A binder for the protein with UniProt accession Q5JF28 faces a mixed chemical problem. The site combines nonpolar side chains on helices with arginines, lysine and glutamates on those helices and the adjoining loops. Covering nonpolar surface releases water favorably, whereas taking water away from a charge has a cost, and one interface must balance the two.

The target sequence is: MERERLIKTVEAILRGAGYRVARLDLKGSCFDLVASRLFLLLFIKATVNIDTITEEQAEDLKRLAKFFKASPLIVGLRSKSGELEEGVVYERFGIYALRPETLYDALLNNELPAVFAERGGLYVRINGELLRELREKHGYSVNELAQLLGVSRKSLLNYERGEQAVSLDVAIQLEEIFDEALAEPIDILRAKVEADLNVKPETPLEREVFERLKKLGLGLVKVKKAPFNAISTEDDIRLLTGIDERKTRSTIKRAEMVAEVGRIVNSGGVFILEKTKAEVVSEVPLIPKESLEEVKDADELIELIDKLKKEIKEKLFS

The starting design, a minibinder of 92 residues, is: SPEEIEELERKAAELAEEIFKLLEEAWRLGNPELIEKVARLIFRAMFLYFGVEYLANEKGDPEKLEELLREAEKLIEEARKRLEEIKKRLEK

This is the structural model for those sequences.
């Protein structure tokens, strides 16, 4: 399938650039890949048509990115308007969207994109102070340069103040006139996003578990479109936290994904079930909700988690 | 024709599997600087492949589709040759 090949390509680009990568196989997830390298962390939704991402997915992607101080990205091939252009940054729900070729250039050729799409065409942000200096050095008045570019005097003043992006055509003309690089790159690797972190529990079991976790001193960031239901956090503690009524095949697959994501974002994982025997799946404990009554605080919860992982390892290797 | 496009799609799927296998092989050598040019050829082939899949899905021009496939195949063959040269150097 076209989407599967897109995800594999993005994973290959990331690994080629030295990123550690976790790939998810979860329908409807807000991200398909999470990748880290040194101080960089990326959460990536890969979708052939970038207009198929839902508002819920986008908001959760931004919540994860904000919490983990990561850059969210959408990587795709098309929009409802047609093919995406290489080297052009699009935006959906406040998240940068781009072709895999553009990601490749940024990561493997150290060439960040500078052109972005908006209503009306393609645009570039430029160094406005440098523009003013070059204009004055070349002896142009604001009116003279505006006339030469075919733009209004007000627009040129806005360009020089950094208040308005130029059209791609104007950016090319400026580069021809001044023979200087004026374009400012778009830092797709450190994008800042806004997200509402106040999301209510989806089920009565979730509400009950959240209340118990809060009593242990853990803060919670709820997500709807991920292999886990929330991030449980206090100080240096971070737990990718899943919640289910019982252990199913879906629970096991999500726990495996939580383990993989946890390795990339340096976080632990846990699943809290209404009915289960304590066990471990891929280094992620599955514990009954009653276990939360047996611990006094977040540190004791971590100790319980570590104890369970140790006991299971000893059985498997004996 | 639809039959021509289906055959080209089958050839394209086989090429896609080869692209990923070759990339894995290159990375197994563990030296990014040494394999840089090889990896670039493989990625170019991979990006051409997206064009092949688009044209096939849109019932596109079989001649253009075949042209893109030939270009991708040439890139992969060149990448394979260079990878073999690198392997020989590393044996010494």
């Amino acid at each position: 399938m076209e989407r599967e090949r897109l995800i594999k390509t993005v994973e290959a680009i990331l690994r080629g650039a030295g990123y550690r990568v976790a790939r998810l196989d979860l329908k409807g997830s807000c991200f398909d890949l999470v990748a880290s390298r040194l101080f960089l962390l990326l959460f990536i939704k890969a979708t052939v048509n970038i207009d198929t991402i839902t508002e819920e997915q986008a908001e959760d992607l931004k919540r994860l990115a904000k919490f983990f101080k990561a850059s969210p990205l959408i990587v795709g091939l098309r929009s409802k308007s047609g093919e995406l252009e290489e080297g052009v940054v699009y935006e959906r729900f406040g998240i940068y969207a781009l072709r895999p070729e553009t990601l490749y250039d940024a990561l493997l050729n150290n060439e960040l994109p500078a052109v972005f799409a908006e209503r009306g065409g393609l645009y570039v942000r430029i160094n406005g102070e440098l523009l003013r200096e070059l204009r004055e050095k070349h002896g142009y008045s604001v009116n003279e340069l505006a006339q030469l570019l075919g733009v209004s005097r007000k627009s040129l003043l806005n360009y020089e103040r950094g208040e308005q992006a130029v059209s791609l055509d104007v950016a090319i003309q400026l580069e021809e006139i001044f023979d200087e690089a004026l374009a400012e790159p778009i830092d797709i690797l450190r994008a800042k996003v806004e997200a509402d972190l106040n999301v209510k529990p989806e089920t009565p079991l979730e509400r009950e578990v959240f209340e118990r976790l809060k009593k242990l001193g853990l803060g919670l960031v709820k997500v709807k479109k991920a292999p886990f239901n929330a991030i449980s956090t206090e100080d240096d503690i971070r737990l990718l936290t899943g919640i289910d009524e019982r252990k199913t095949r879906s629970t096991i697959k999500r726990a495996e994904m939580v383990a993989e994501v946890g390795r990339i974002v340096n976080s632990g994982g846990v699943f809290i079930l209404e009915k289960t025997k304590a066990e471990v799946v891929s280094e992620v404990p599955l514990i009954p909700k009653e276990s939360l009554e047996e611990v006094k605080d977040a540190d004791e919860l971590i100790e319980l988690i570590d104890k369970l992982k140790k006991e299971i390892k000893e059985k498997l290797f004996s | 024709s639809p039959e021509e496009i289906e055959e080209l799609e089958r050839k394209a799927a086989e090429l896609a599997e080869e692209i990923f296998k070759l990339l894995e092989e290159a990375w197994r050598l563990g030296n990014p600087e040494l394999i840089e040019k090889v990896a670039r050829l493989i990625f170019r082939a991979m990006f051409l492949y997206f064009g092949v899949e688009y044209l096939a899905n849109e019932k596109g021009d079989p001649e253009k589709l075949e042209e893109l496939l030939r270009e991708a195949e040439k890139l992969i063959e060149e990448a394979r040759k260079r990878l073999e040269e690198i392997k020989k150097r590393l044996e010494k």

Every structure and every effect on binding described here is predicted by computation, not measured.

The binder starts with two helices against the target. On helix 1, F20 lies against target K8 and T9, and W27 against target A12, R15 and G16. On helix 2, F43, M46, F47 and F50 cover a patch that includes target L6, T9, I13, P100 and Y104. Binder Y49, E53, Y54 and N57 meet the charged region around target E2, R5 and E83. Each mutant is made from the best design so far, called the baseline, and is compared with it.

The mutation N57R, on helix 2, leaves predicted binding about the same. The asparagine hydrogen-bonds to target E2. Arginine forms salt bridges with target E2 and E83, but it also lies against the positive target R78, so attraction and repulsion may cancel. The starting design remains the baseline.

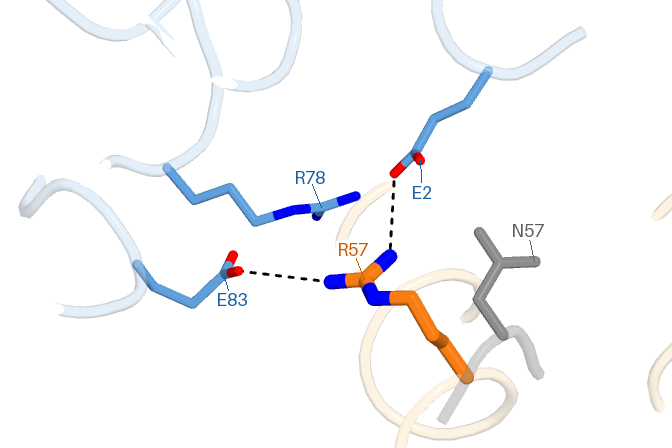
Close-up of N57R with target E2, R78 and E83, showing the old side chain in gray, the new one in orange and target residues in blue. In every panel, a dashed line is a polar contact in that particular model; the text goes by what most predictions agree on, which may be fewer bonds.

With F20K, on helix 1, predicted binding is much weaker. The phenylalanine covers target K8 and T9, and the lysine mutant has no reliable placement on the target. A likely reason is that a broad nonpolar ring gives way to a flexible positive side chain beside a target lysine. F20 stays.

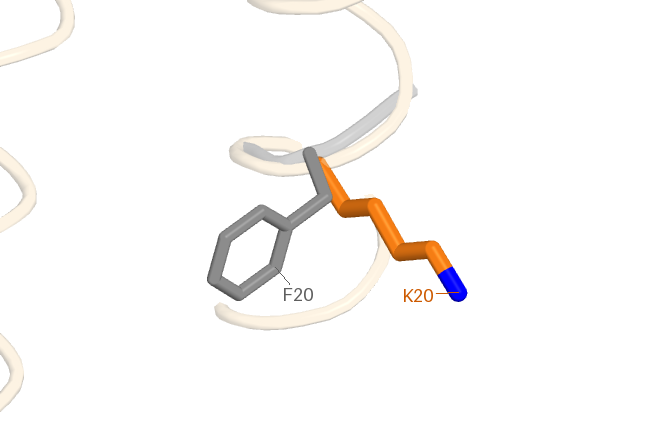
Close-up of F20K, with the old binder superimposed on the new pose and no target residue near enough to draw.

N57S is expected to help slightly. Serine gives up the hydrogen bond to target E2 and only grazes target R78, while binder A16 gains contact with target R5. These contacts do not clearly explain the gain, but both mutants at position 57 suggest that bonding to E2 from here is worth little. N57S enters the baseline.

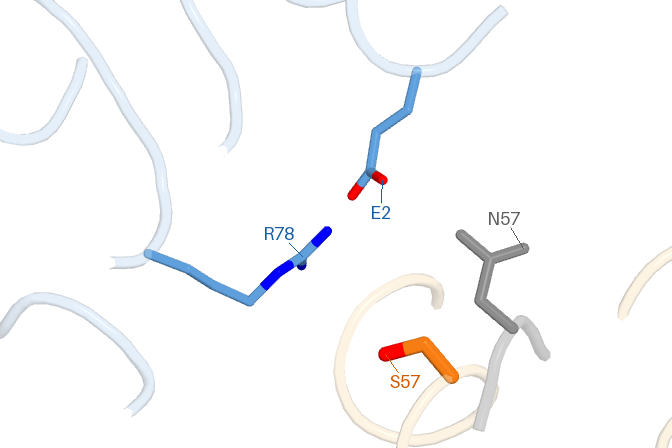
Close-up of N57S with target E2 and R78.

The calculation strongly disfavors M46E, on helix 2. Methionine rests on target T9, amid the binder's aromatic side chains, and with glutamate the binding arrangement becomes uncertain. Burying a carboxylate without a positive partner is costly, which probably accounts for the result. M46 is kept.

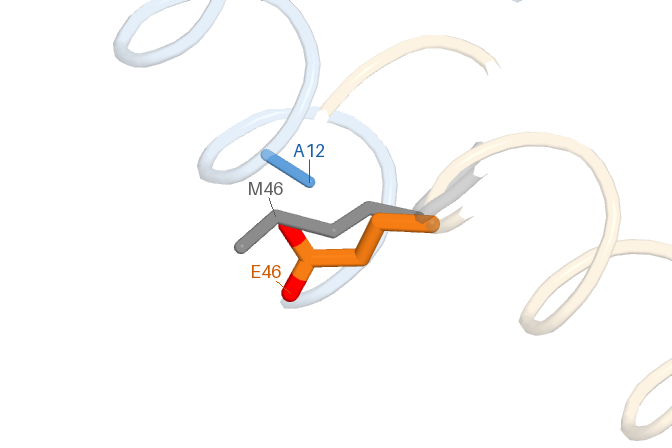
Close-up of M46E with target A12, the old binder overlaid on the new pose.

For A16V, on helix 1, predicted affinity is far lower. The alanine's methyl group sits against target R5, and the valine mutant yields no dependable complex. Valine may be too bulky for this space, and its branch near the backbone also suits a helix less well.

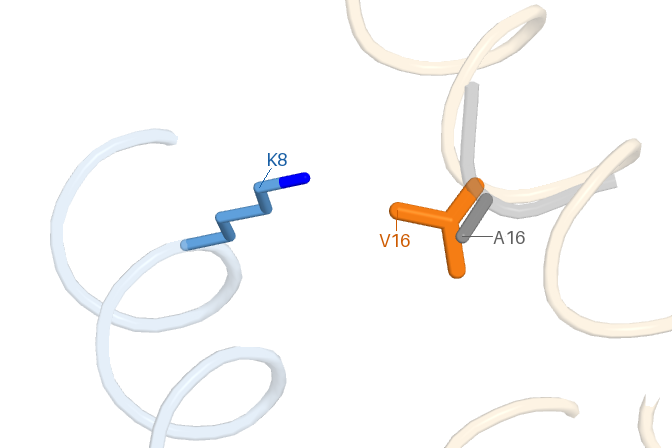
Close-up of A16V with target K8, the old binder overlaid on the new pose.

A16R, at the same position, makes predicted binding much weaker. Again the alanine's contact with target R5 is replaced by no trustworthy pose. Arginine would bring positive charge toward target R5 and K8, but neutral valine also fares badly, so limited room is the simpler inference for both. The baseline keeps A16.

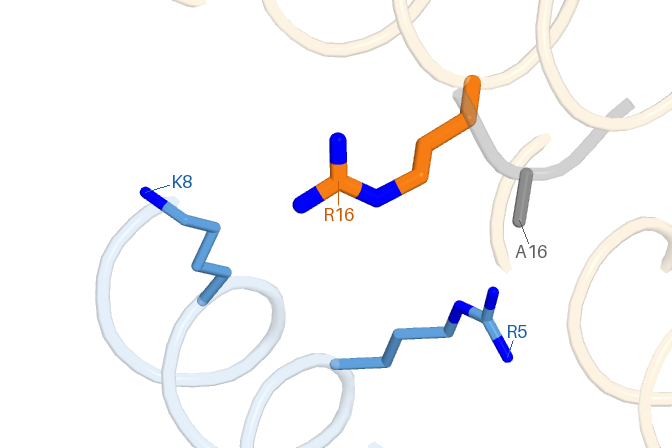
Close-up of A16R with target R5 and K8.

Y49E, on helix 2, is expected to hurt greatly. Tyrosine both lies against target R5 and hydrogen-bonds to it. Glutamate could in principle pair with that arginine, yet the mutant cannot be placed with confidence. Opposite charge alone seems a poor substitute for the ring's reach and surface, and Y49 stays.

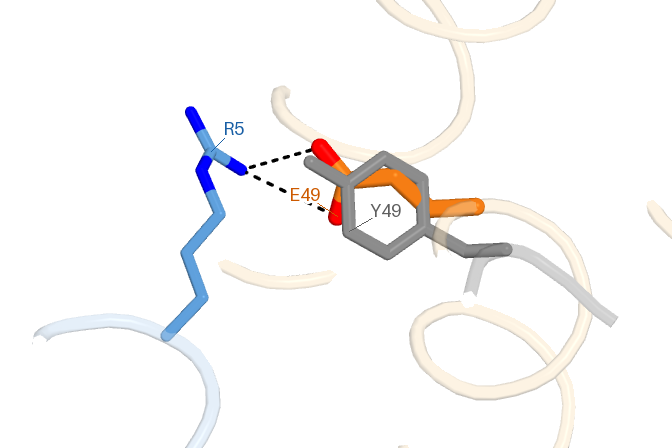
Close-up of Y49E with target R5.

With W27Y, on helix 1, predicted binding is much stronger. In the baseline, tryptophan touches target A12 and R15. Tyrosine touches these and target G16, and it hydrogen-bonds to the backbone of A12 and G16. Elsewhere, binder E24 gains a salt bridge with target R15, and binder Y54 loses contact with target R78. Alanine and glycine leave their backbone relatively accessible, which plausibly lets the hydroxyl anchor this end of the interface. W27Y joins N57S in the baseline.

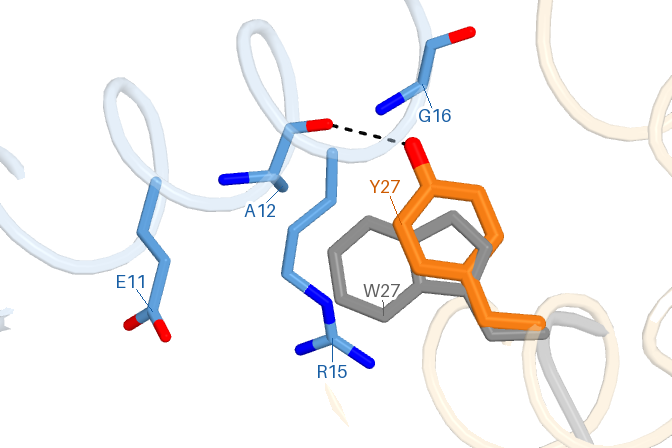
Close-up of W27Y with target E11, A12, R15 and G16.

Y27F gives a far lower predicted affinity. Phenylalanine lacks only the hydroxyl that bonds to the backbone of target A12 and G16, and without it no convincing pose emerges. This supports a role for those hydrogen bonds. Tryptophan holds a pose without them, perhaps because its larger ring partly compensates. Y27 is retained.

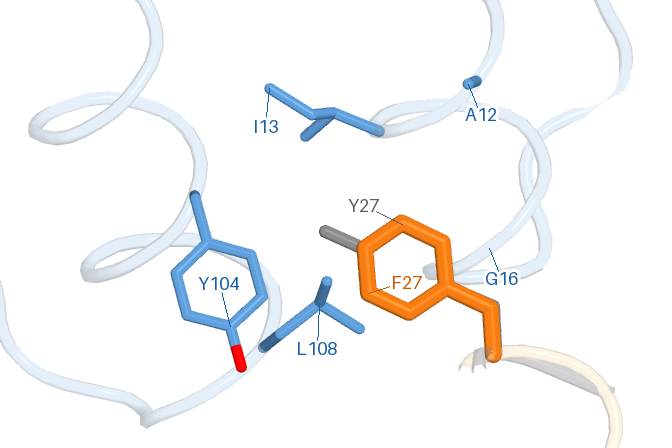
Close-up of Y27F with target A12, I13, G16, Y104 and L108, the old binder overlaid on the new pose.

The double mutant F43V and M46T, on helix 2, is strongly disfavored by the calculation. Binder F43 covers target A12, I13 and Y104, whereas valine meets target I13, E101 and Y104. Threonine loses the methionine's contact with target T9 and only brushes target R99 and E101. The whole binder shifts: its L23 and I35 gain contacts, but its A16 leaves target R5, its E24 loses the salt bridge, and its Y27 loses the hydrogen bond to target A12. Two short, branched side chains probably fill the interface poorly, though their effects cannot be separated. Neither is carried forward.

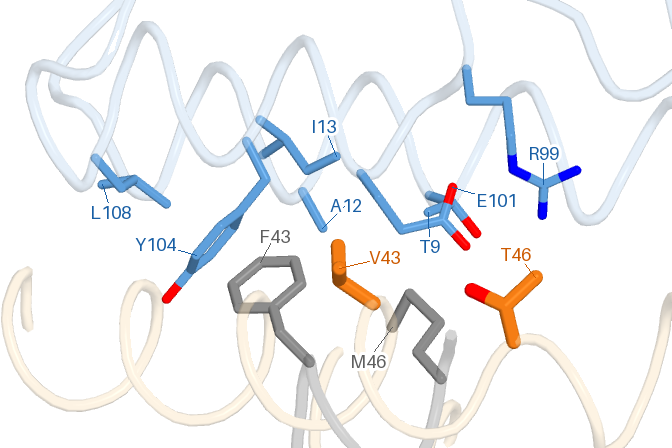
Close-up of F43V and M46T with target T9, A12, I13, R99, E101, Y104 and L108.

When A13N on helix 1 is combined with G51K on helix 2, predicted affinity is higher. Binder A13 scarcely reaches target R5, while asparagine hydrogen-bonds to it. Binder G51 has no consistent contact, while lysine forms salt bridges with target E86 and E101, although the positive target R99 is close. Binder F50 and Y54 also gain contact with target E2 and R78, respectively, and binder Y27 no longer rests on target G16. Either new polar interaction could supply the gain, so the credit belongs to the pair. Both mutations enter the baseline.

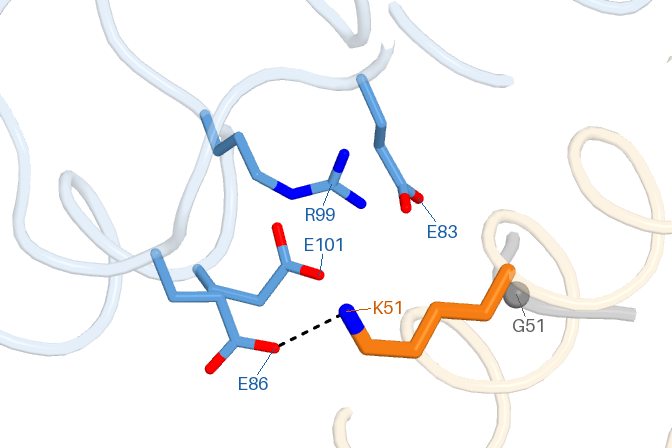
Close-up of G51K with target E83, E86, R99 and E101.

F47W, on helix 2, makes predicted binding far weaker. Phenylalanine nestles among target I13, P100, E101 and Y104, and the tryptophan mutant finds no well-defined position. The larger indole probably does not fit a space that accommodates a single ring. F47 stays.

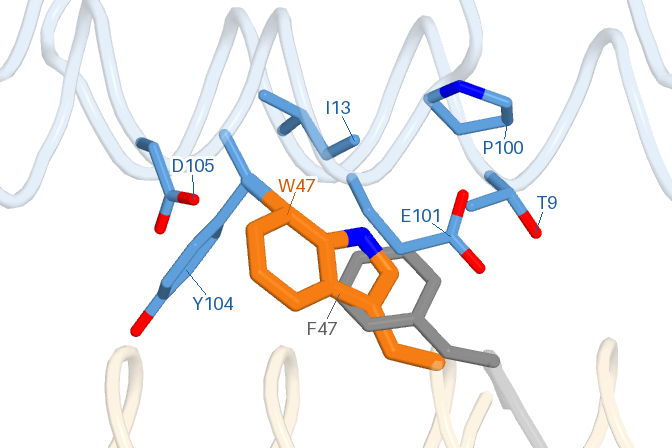
Close-up of F47W with target T9, I13, P100, E101, Y104 and D105.

Y54Q, further along helix 2, is expected to hurt. Tyrosine lies against the target loop residues R78 and E83. Glutamine keeps the E83 contact and hydrogen-bonds to R78. Binder L23, Y27 and R40 gain contacts, but binder E17 loses a salt bridge with target R5, and binder F50 parts from target E2 and R5. The ring may steady this end of the interface better than a hydrogen bond does. The baseline keeps Y54.

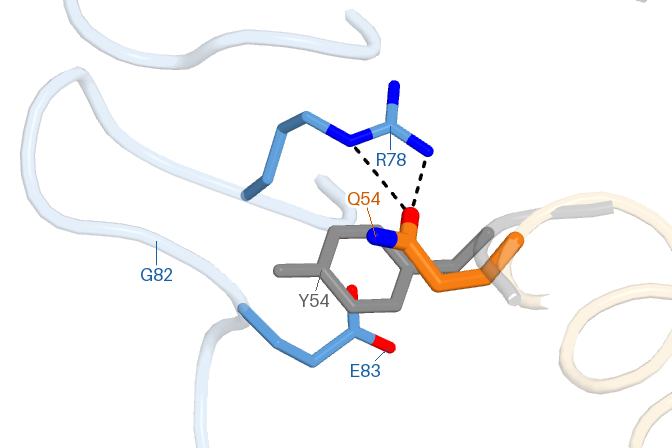
Close-up of Y54Q with target R78, G82 and E83.

For F47L together with E53H, both on helix 2, predicted affinity is much lower. Leucine still touches target P100 and E101 but loses the phenylalanine's contacts with target I13 and Y104. Histidine settles against target E2, which the glutamate hardly reaches. Binder L23 and Y27 make new contacts, while binder F43, F50 and Y54 lose target A12, T9 and R78, respectively. Poorer filling at position 47 is a plausible cause, but the histidine may contribute too. Neither mutation is kept.

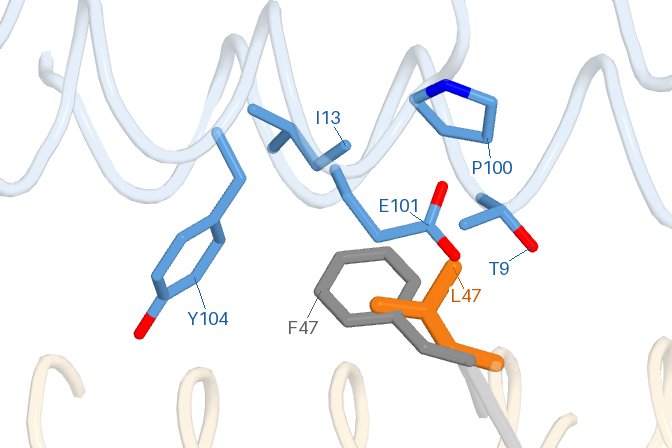
Close-up of F47L with target T9, I13, P100, E101 and Y104.

The calculation is essentially indifferent to F50H, on helix 2. Phenylalanine contacts target E2, R5, L6, T9 and L77. Histidine keeps all but E2 and adds a hydrogen bond to T9, and binder L23, Y27 and Y54 gain contacts as well. A flat polar ring can apparently do much the same job, with the new interactions perhaps offsetting the lost nonpolar surface. F50 remains.

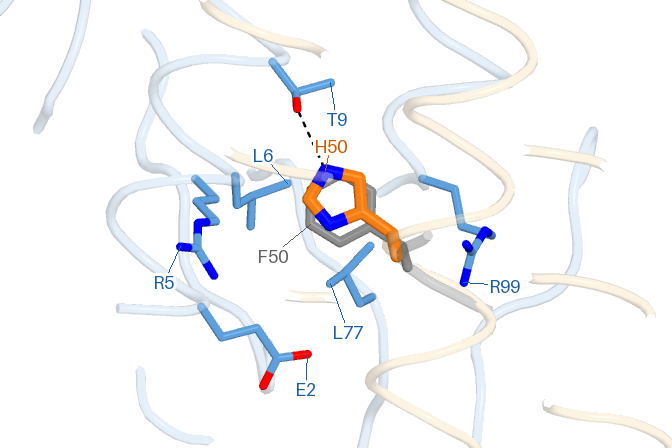
Close-up of F50H with target E2, R5, L6, T9, L77 and R99.

The best design overall carries A13N, W27Y, G51K and N57S. Its predicted binding is much stronger than that of the start, and its interface is modelled with confidence.

Its sequence is: SPEEIEELERKANELAEEIFKLLEEAYRLGNPELIEKVARLIFRAMFLYFKVEYLASEKGDPEKLEELLREAEKLIEEARKRLEEIKKRLEK

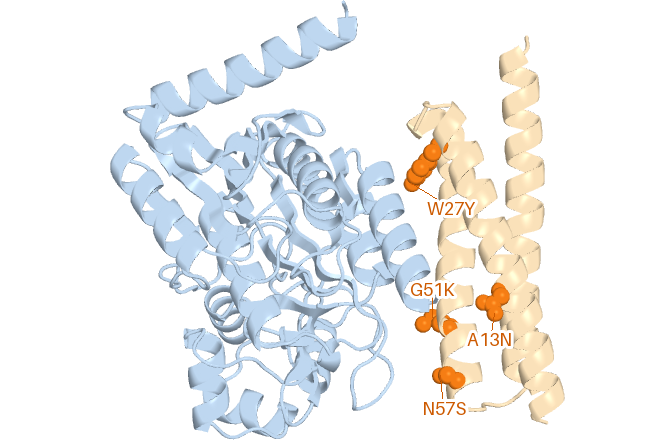
The whole final complex, with the target in pale blue, the binder in pale orange and the side chains that differ from the start as orange spheres.

The predictions favor a binder whose helix 2 lays F43, M46 and F47 over target T9, A12, I13, P100 and Y104. Position 50 accepts either phenylalanine or histidine, and tyrosine is preferred to glutamine at 54, against target R78 and E83. On helix 1, the favored side chains are a nonpolar ring at 20 and a tyrosine at 27 that reaches the target backbone. Target R5 is surrounded by binder N13, A16, E17 and Y49, and binder K51, favored together with N13, pairs with target E86 and E101. A small serine suffices at 57.

The predictions argue against lysine at binder position 20, glutamate at 46 or 49, added bulk at 16, removal of the hydroxyl at 27 and tryptophan at 47. They also disfavor shrinking 43 and 46 together, and pairing leucine at 47 with histidine at 53. On this evidence, the target wants a closely fitted, largely aromatic core, with polar partners arranged around it.